# Side-chain replacements in a nanobody against a glutaredoxin domain-containing protein

The target is a glutaredoxin domain-containing protein from Pseudomonadota, possibly represented here by a single domain. The binder is a nanobody (VHH) of 116 residues, numbered sequentially rather than by an antibody convention.

Target sequence: MPIKRQKNQTLKRQLQLIKYTIYSKKNCSYCDRAAALLDNMDMSFEIKKIDEDINLYKEMQEKAPLMKTLPVILKNNELIGGFHDLVTSLDS

Starting nanobody: QVQLVESGGGLVRTGGSLRLSCAASGSTLTIKIAKWYRQAPGLQREWIATIRIDEPPKYASSVEGRFTGSRENEETVYLYLNNLEPEDTAVYYCEVRLTEFRLSYWGQGTQVTVSS

Folding the sequences together gives this model.
Amino acid sequence: MPIKRQKNQTLKRQLQLIKYTIYSKKNCSYCDRAAALLDNMDMSFEIKKIDEDINLYKEMQEKAPLMKTLPVILKNNELIGGFHDLVTSLDS
Amino acid sequence: QVQLVESGGGLVRTGGSLRLSCAASGSTLTIKIAKWYRQAPGLQREWIATIRIDEPPKYASSVEGRFTGSRENEETVYLYLNNLEPEDTAVYYCEVRLTEFRLSYWGQGTQVTVSS
């Protein structure tokens, strides 16, 4: 699909309804790459550190029971996968 | 004419601290977004922190808990580097976006060297 005309970046962020969640931990290079990618695209996201809060680890397991690696990434609270899945989803 | 000046780098021992500064001069415009990057010798530039006017700061996992970004005023942003390690040795850059402009402005970089 063609990309829409460029808009003021502040307006795009104010109108954006998409929010990402990155489950991360200390010293996770692919987690940092995912965060940097979303940040560079001015996407709304939050980072949840599963090594600092057991409840976040359990939350992650509930959302992504089959995933064994970090990052685990949600788009609007729905699992999209890891870093490479994020890259693929943003190319669409 | 907007000029961006980074400062505060230097040589410190492991466990030391530094305060980096990123200041926009020549304008009364507000820094809306300040992003910090670093580039170690032989490595790709990596994102380490983003300070936004309307959101909590975000940090790369390698520096979270040790580095703290803050907005000093409308024209200046700081990055506090604590508990520095030799792996933090790099040139540190800031990239800013002002409220009226969509383009980013970059500083020249400030060298941080952490000795054993």
């Amino acid at each position: 699909m063609p990309i829409k005309r460029q808009k003021n970046q502040t307006l795009k962020r104010q109108l954006q309804l998409i929010k990402y969640t990155i489950y991360s931990k200390k010293n996770c290079s692919y987690c940092d790459r995912a965060a940097a990618l979303l940040d560079n695209m001015d996407m709304s996201f939050e980072i949840k550190k599963i090594d600092e809060d057991i409840n976040l680890y359990k939350e992650m397991q509930e959302k992504a029971p089959l995933m064994k690696t970090l990052p685990v990434i949600l788009k609007n609270n729905e699992l999209i996968g890891g870093f490479h899945d994020l890259v693929t989803s943003l190319d669409s | 004419q907007v000029q961006l000046v980074e400062s505060g780098g230097g040589l410190v021992r492991t466990g030391g601290s530094l305060r980096l500064s990123c200041a926009a001069s020549g304008s009364t415009l507000t820094i809306k977004i300040a992003k910090w990057y670093r580039q170690a010798p032989g490595l790709q530039r990596e994102w380490i922190a983003t300070i936004r006017i309307d959101e909590p700061p975000k940090y790369a996992s390698s520096v979270e808990g040790r580095f703290t970004g803050s907005r000093e005023n409308e024209e200046t942003v700081y990055l506090y580097l604590n508990n520095l390690e030799p792996e933090d040795t790099a040139v540190y850059y800031c990239e800013v976006r002002l409220t009226e402009f969509r383009l980013s402005y970059w500083g020249q970089g400030t060298q941080v060297t952490v000795s054993s």

The site on the target includes helical residues (R13, D32, A35, A36, D39, N40), strand residues (F45, I47, K49) and loop residues such as K26 and D42. All structures and binding effects described here are computed, not measured. Each round makes replacements in the nanobody and compares the variant with the best design so far.

## Round 1: E55->W/R97->Q/R102->E

E55 in CDR2 forms a salt bridge with target R13. In CDR3, R97 pairs with target D42 and R102 grazes target N8. The variant's predicted hold on the target is much looser. No reliable pose emerges, plausibly because neither tryptophan nor glutamine can keep a salt bridge, and the starting design stays.

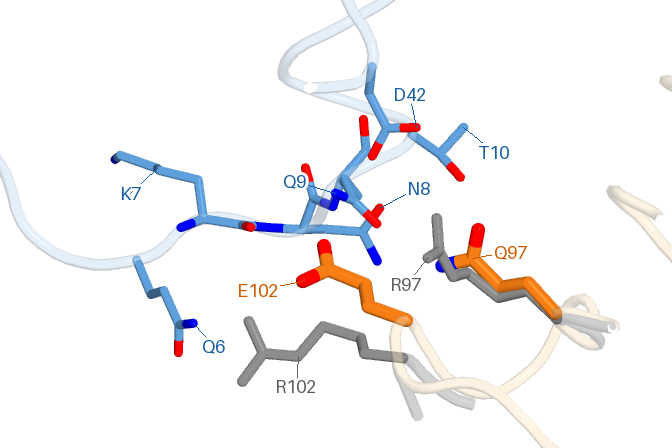
Overlay at R97->Q/R102->E near target N8 and D42, with old side chains gray, new ones orange and target residues blue. The close-ups each come from a single predicted structure, whose polar contacts are dashed; the text counts only contacts that most of the models share.

## Round 2: R52->H/R102->W

R52 in CDR2 bridges target D39 and D42 while lying against the like-charged target R13; R102 only brushes target N8. The variant's predicted affinity sinks far below that of the best design so far. Its placement is uncertain. Histidine, shorter and mostly uncharged, probably serves the aspartates poorly, although R102->W may contribute.

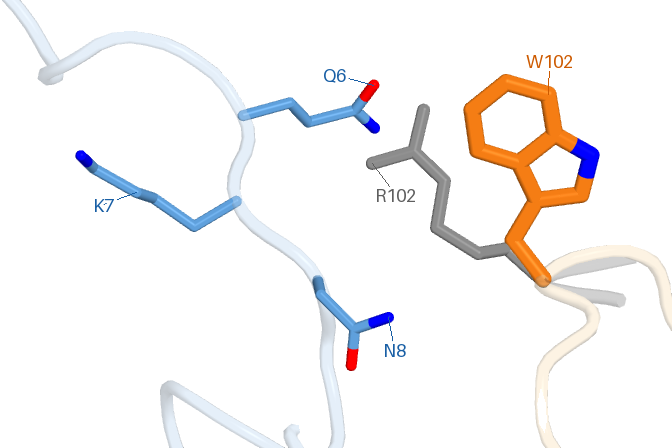
Overlay at R102->W near target Q6, K7 and N8.

## Round 3: K32->E/R102->E

K32 in CDR1 has no steady target contact, and R102 has only its marginal one with target N8. The computed effect of these charge reversals on binding is strongly detrimental. The variant finds no dependable pose, which such sparse contacts do not explain.

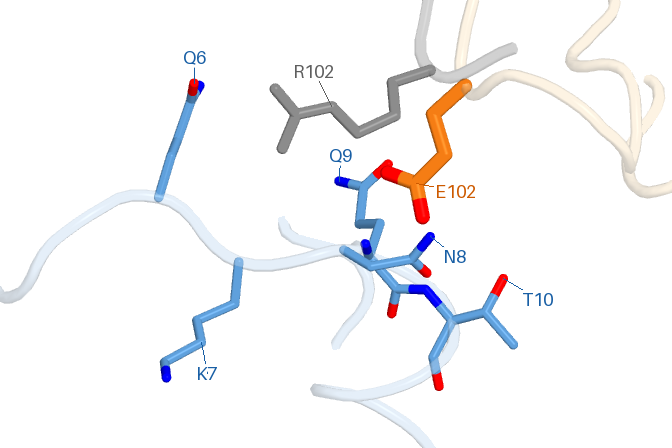
Overlay at R102->E near target K7, N8 and Q9.

## Round 4: I53->L

I53 in CDR2 makes no persistent contact with the target. The modelled hold is neither firmer nor looser than before. Leucine is equally uninvolved, as suits an exchange of similar hydrophobic residues, and the starting design remains in place.

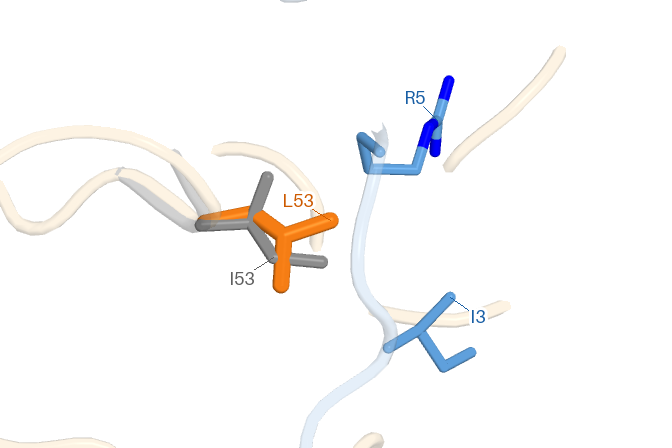
Overlay at I53->L with target I3 and R5.

## Round 5: T50->S/R52->F/K58->R/R102->F

In CDR2, T50 hydrogen-bonds to and rests on target D39, R52 pairs with target D39 and D42, and K58 lies on target F45 and bonds to its backbone. R102 skims target N8. Predicted affinity falls steeply, and no credible pose results. Placing an uncharged ring beside the aspartates is a likely cause, but the replacements cannot be separated.

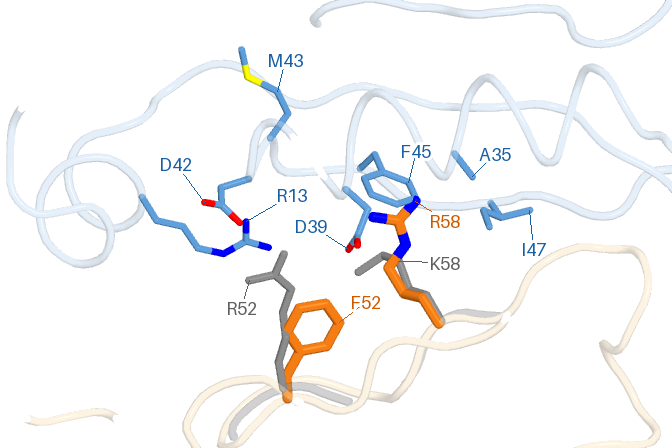
Overlay at R52->F/K58->R near target R13, D39, D42 and F45.

## Round 6: K35->R/I53->L/T99->I

K35 in CDR1 forms a salt bridge with target D39, whereas I53 and the CDR3 residue T99 have no steady contacts. The predicted effect on binding is favorable, and all three replacements are carried forward.

R35 keeps that bridge, adds one to target D42, hydrogen-bonds to the backbone of target D39 and leans on target N40. L53 and I99 stay out of contact. Arginine's longer reach and broad guanidinium group, which can engage several oxygens at once, offer the likeliest explanation, though the replacement is not tested alone.

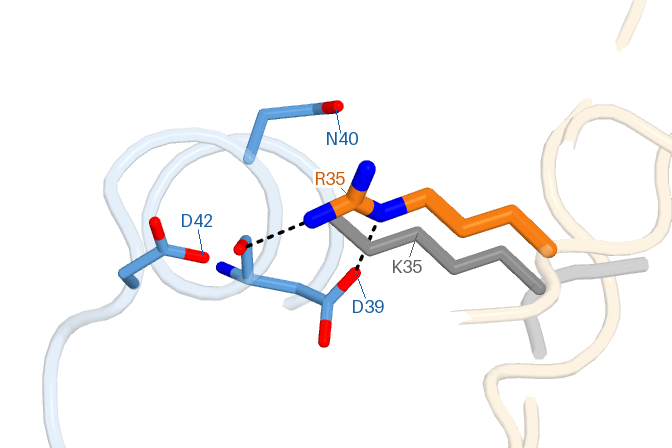
Close-up of K35->R with target D39, N40 and D42.

## Round 7: T50->Y/R52->N/K58->W/R97->Y

T50 and R52 both engage target D39, R52 and R97 pair with target D42, and K58 rests on target F45. Judged against the best design so far, the predicted hold is far looser. The variant cannot be placed with confidence. It gives up positive charges facing the aspartates and adds bulky rings, either of which could disrupt the fit.

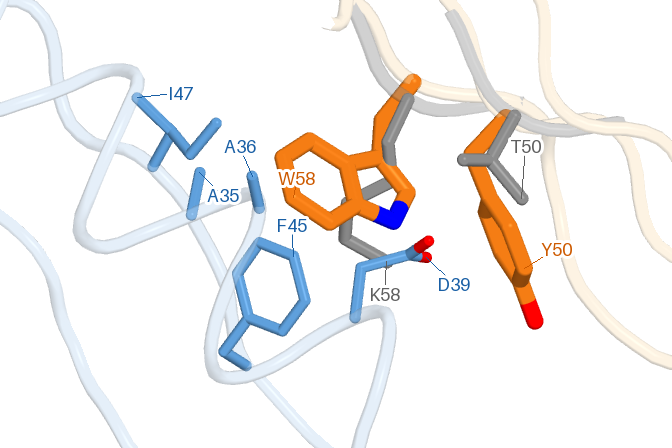
Overlay at T50->Y/K58->W near target A35, D39, F45 and I47.

## Round 8: K32->E/P56->E

Neither K32 in CDR1 nor P56 in CDR2 touches the target consistently. The variant's predicted affinity rises above that of the best design so far, and both replacements are kept.

Neither glutamate gains a steady contact, and R35 no longer leans on target N40, so contacts do not explain the gain. Longer-range attraction to the target's basic N-terminal region is one possibility. The result also casts suspicion on R102->E in round 3, although the background differs.

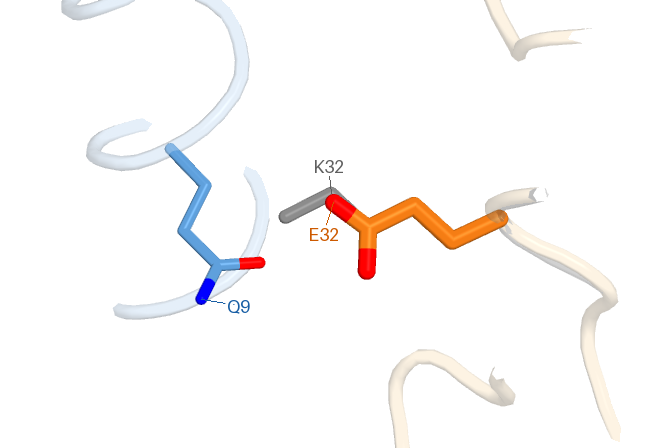
Overlay at K32->E with target Q9.

## Round 9: R35->K/R102->N

R35 bridges target D39 and D42 and bonds to the backbone of the former; R102 now has no steady contact. The modelled effect on binding is severely detrimental, leaving no trustworthy pose. Lysine probably cannot reproduce the arginine's network. However, the starting design docks with lysine here, so R102->N or the altered background may also matter.

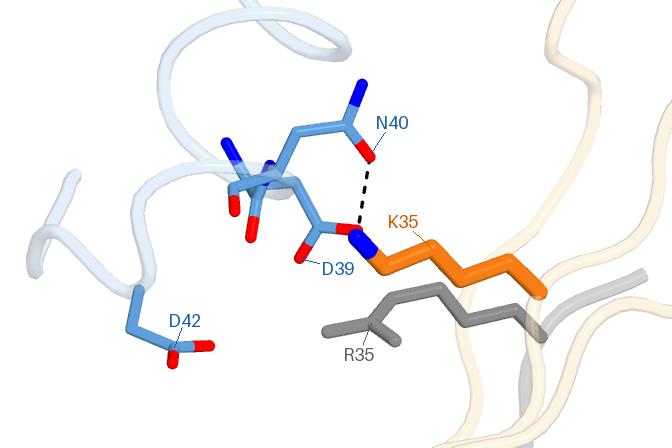
Close-up of R35->K with target D39, N40 and D42.

## Round 10: T50->I/E100->Y/F101->L

T50 sits against target D39 and hydrogen-bonds to it, while E100 and F101 in CDR3 lack stable contacts. The computed hold is much looser, and the pose is unresolved. Isoleucine has no hydroxyl and may leave a nonpolar group against the carboxylate, though the CDR3 replacements could share responsibility.

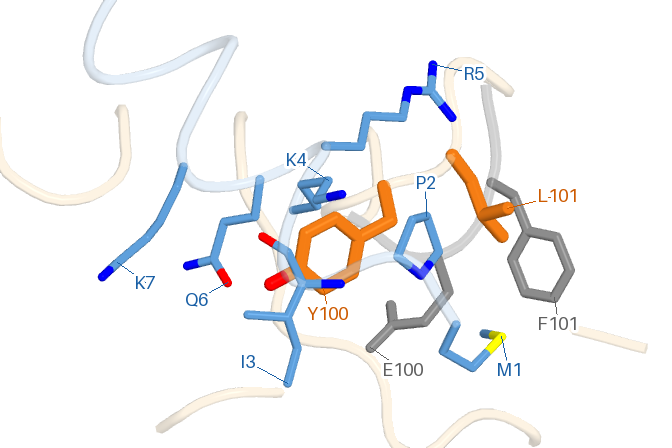
Overlay at E100->Y/F101->L beside target residues M1 to K7.

## Round 11: R52->P

R52 forms salt bridges with target D39 and D42 and a hydrogen bond to the backbone of target D39. Predicted affinity drops far below that of the best design so far, with no reliable pose. This single replacement shows that the position is sensitive. The lost charge is a probable reason, but proline may also distort CDR2.

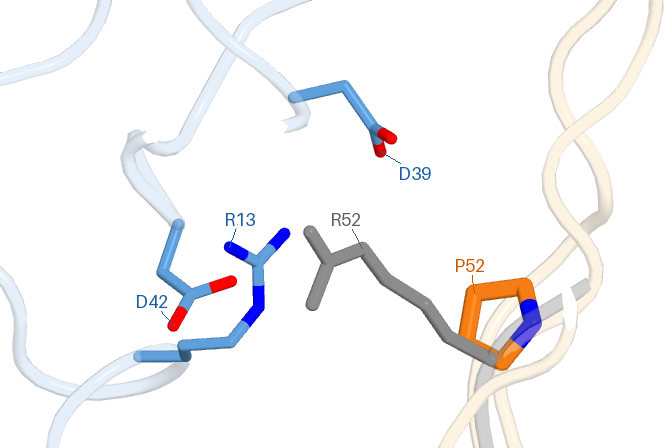
Overlay at R52->P near target R13, D39 and D42.

## Round 12: D54->N

D54 in CDR2 has no lasting contact with the target. The predicted effect on binding is neutral. Asparagine makes no contact either, suggesting that this charge matters little, and the replacement is not adopted.

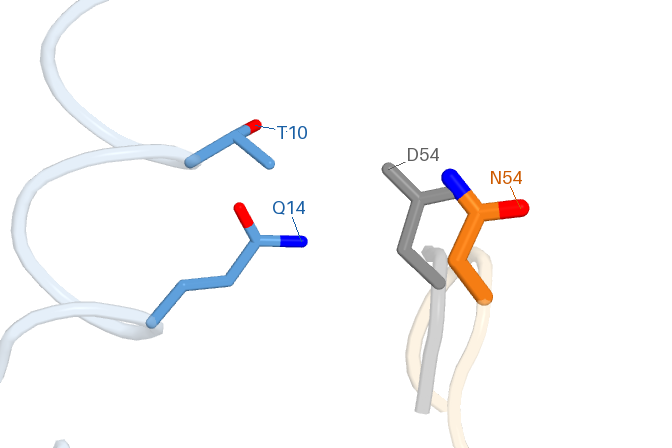
Close-up of D54->N with target T10 and Q14.

## Round 13: I33->V/R35->K

In CDR1, I33 just reaches target D42, and R35 engages both target D39 and D42. The variant's modelled hold is far looser than that of the best design so far.

V33 has no steady contact. K35 retains the salt bridge to target D39 and hydrogen-bonds to target N40, but loses the backbone bond and the bridge to target D42. This largely reverses the contacts gained in round 6, supporting the inference that arginine suits the aspartate pair better than lysine does.

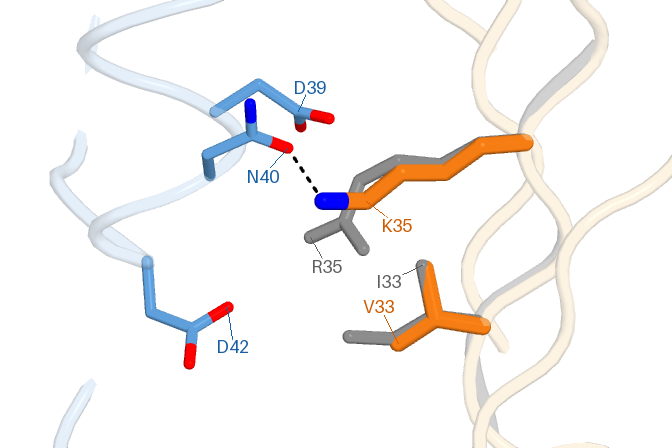
Close-up of I33->V/R35->K with target D39, N40 and D42.

## Round 14: R35->N/I99->L/E100->Q

R35 spans target D39 and D42, while I99 and E100 have no regular partners on the target. Computed affinity sinks sharply, and no convincing pose is found. Asparagine has neither the charge nor the reach of arginine, which makes R35->N the most plausible cause.

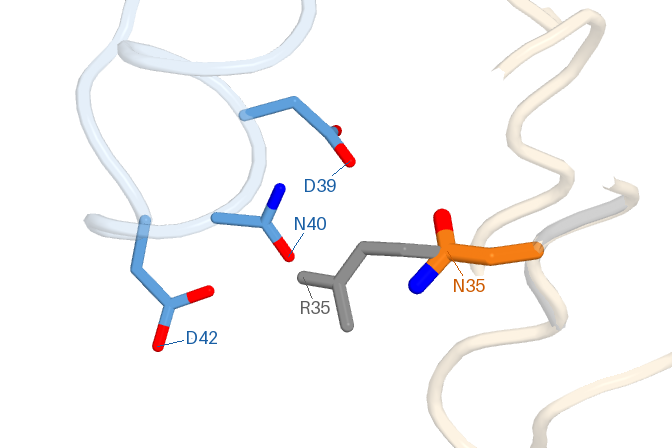
Overlay at R35->N near target D39, N40 and D42.

## Round 15: R35->D/R52->S/E55->A/R97->E

R35 and R52 each bridge target D39 and D42, and R97 pairs with target D42. E55 has no steady contact at this stage. The predicted effect on binding is strongly detrimental, and the variant has no well-defined pose. All three arginines facing the aspartates are gone, two of them exchanged for acids, so attraction probably turns into repulsion.

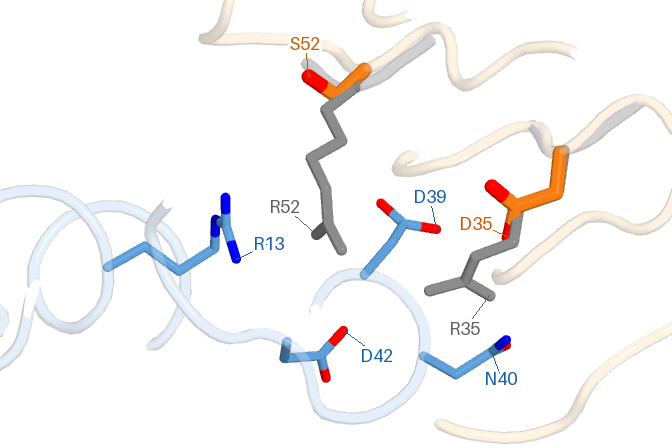
Overlay at R35->D/R52->S near target R13, D39, N40 and D42.

## Round 16: L29->Q/I33->V/L98->F/L103->E

I33 grazes target D42; L29 in CDR1 and L98 and L103 in CDR3 make no steady contact. The predicted hold is firmer, and all four replacements enter the best design so far.

None of the new side chains contacts the target consistently, and elsewhere K58 moves near the like-charged target R13. The contacts therefore leave the gain unexplained. That I33->V is tolerated here points further to R35->K as the liability in round 13.

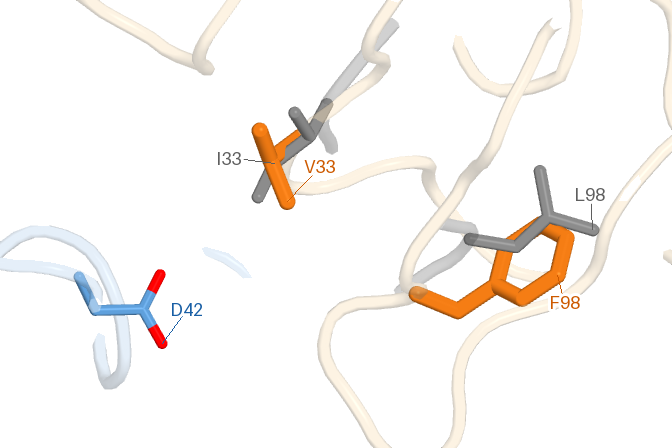
Close-up of I33->V/L98->F with target D42.

## Round 17: I99->F

I99 in CDR3 now rests against target R5. The variant's predicted affinity stays about level with that of the best design so far. F99 lies on target T10 instead, apparently trading one peripheral contact for another, and isoleucine is retained.

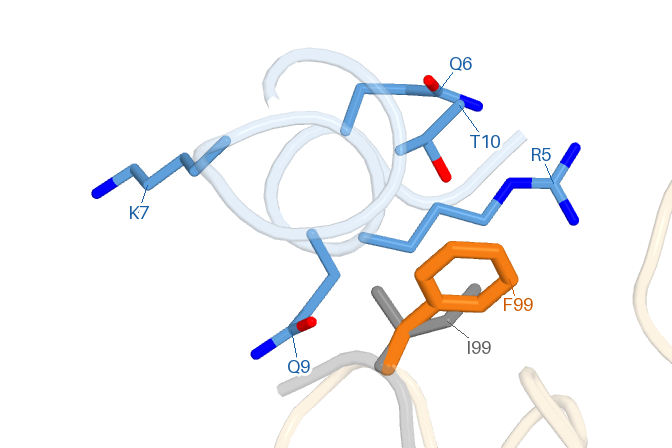
Close-up of I99->F with target R5, K7 and T10.

## Round 18: L53->Y/K58->M/R97->K

L53 has no steady contact, K58 lies on target F45 close to target R13, and R97 forms a salt bridge with target D42. The computed effect on binding is heavily detrimental.

Y53 stays out of contact. M58 removes the like-charge pairing and packs against target F45 and I47, but K97 loses the bridge to target D42, and R35 no longer presses on target D39. Weaker engagement of the aspartates seems to outweigh any benefit from the hydrophobic packing.

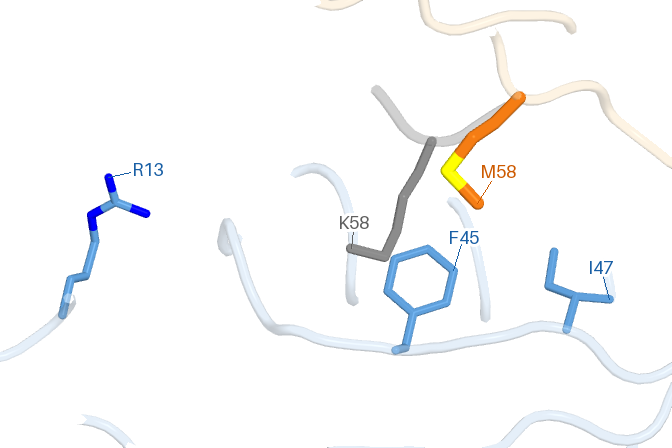
Close-up of K58->M with target R13, F45 and I47.

## Round 19: F101->G

F101 in CDR3 makes no sustained contact with the target. Judged against the best design so far, the modelled hold is firmer, and the replacement is kept. G101 makes no contact either. The gain belongs to this replacement alone, but its cause is unclear; glycine may let the loop adopt a more suitable shape.

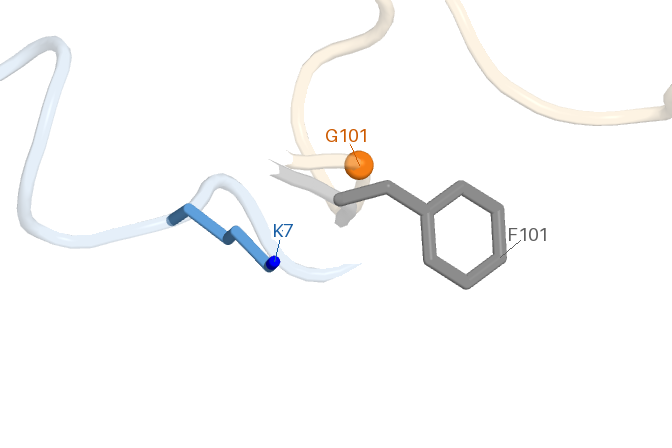
Close-up of F101->G with target K7.

## The resulting design

The best design overall is that of round 19, carrying L29->Q/K32->E/I33->V/K35->R/I53->L/P56->E/L98->F/T99->I/F101->G/L103->E. It is predicted to bind far better than the starting nanobody, and its modelled interface is confident. Among the replaced residues, only R35 and E32 make steady contacts, the latter now hydrogen-bonding to target T10.

Final nanobody: QVQLVESGGGLVRTGGSLRLSCAASGSTQTIEVARWYRQAPGLQREWIATIRLDEEPKYASSVEGRFTGSRENEETVYLYLNNLEPEDTAVYYCEVRFIEGRESYWGQGTQVTVSS

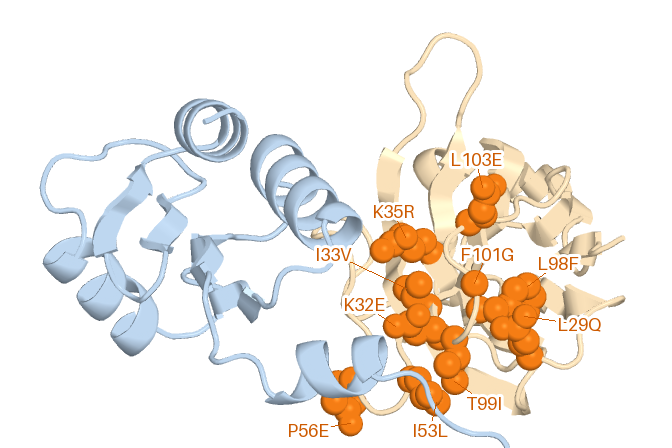
The whole final complex, with the target pale blue, the nanobody pale orange and side chains that differ from the start shown as orange spheres.

## What the target wants from a binder

The predictions favor a cluster of arginines, at binder positions 35, 52 and 97, around target D39 and D42. Charge alone appears insufficient, since lysine at 35 or 97 does not hold target D42. Binder T50 completes the arrangement with a small hydroxyl-bearing side chain against target D39. Most evidence for these preferences comes from combined replacements.

Around this center, binder E55 pairs with target R13 and binder K58 lies on target F45. The framework contributes as well: W47 covers target A35 and A36, A60 rests on target D32, S61 hydrogen-bonds to target D32 and the backbone of target N27 and C28, and E64 pairs with target K49. These framework positions are never varied, so their preferences remain untested.

The predictions disfavor neutral, acidic or shorter side chains in place of the central arginines, and bulky or nonpolar ones at binder position 50. Binder R102 is also best left alone, because every variant that changes it fares poorly, although it is never changed singly. Further predicted gains come from loop positions with little direct contact, including glycine at 101 and combinations that add glutamates, in designs that keep the arginines on the aspartate pair.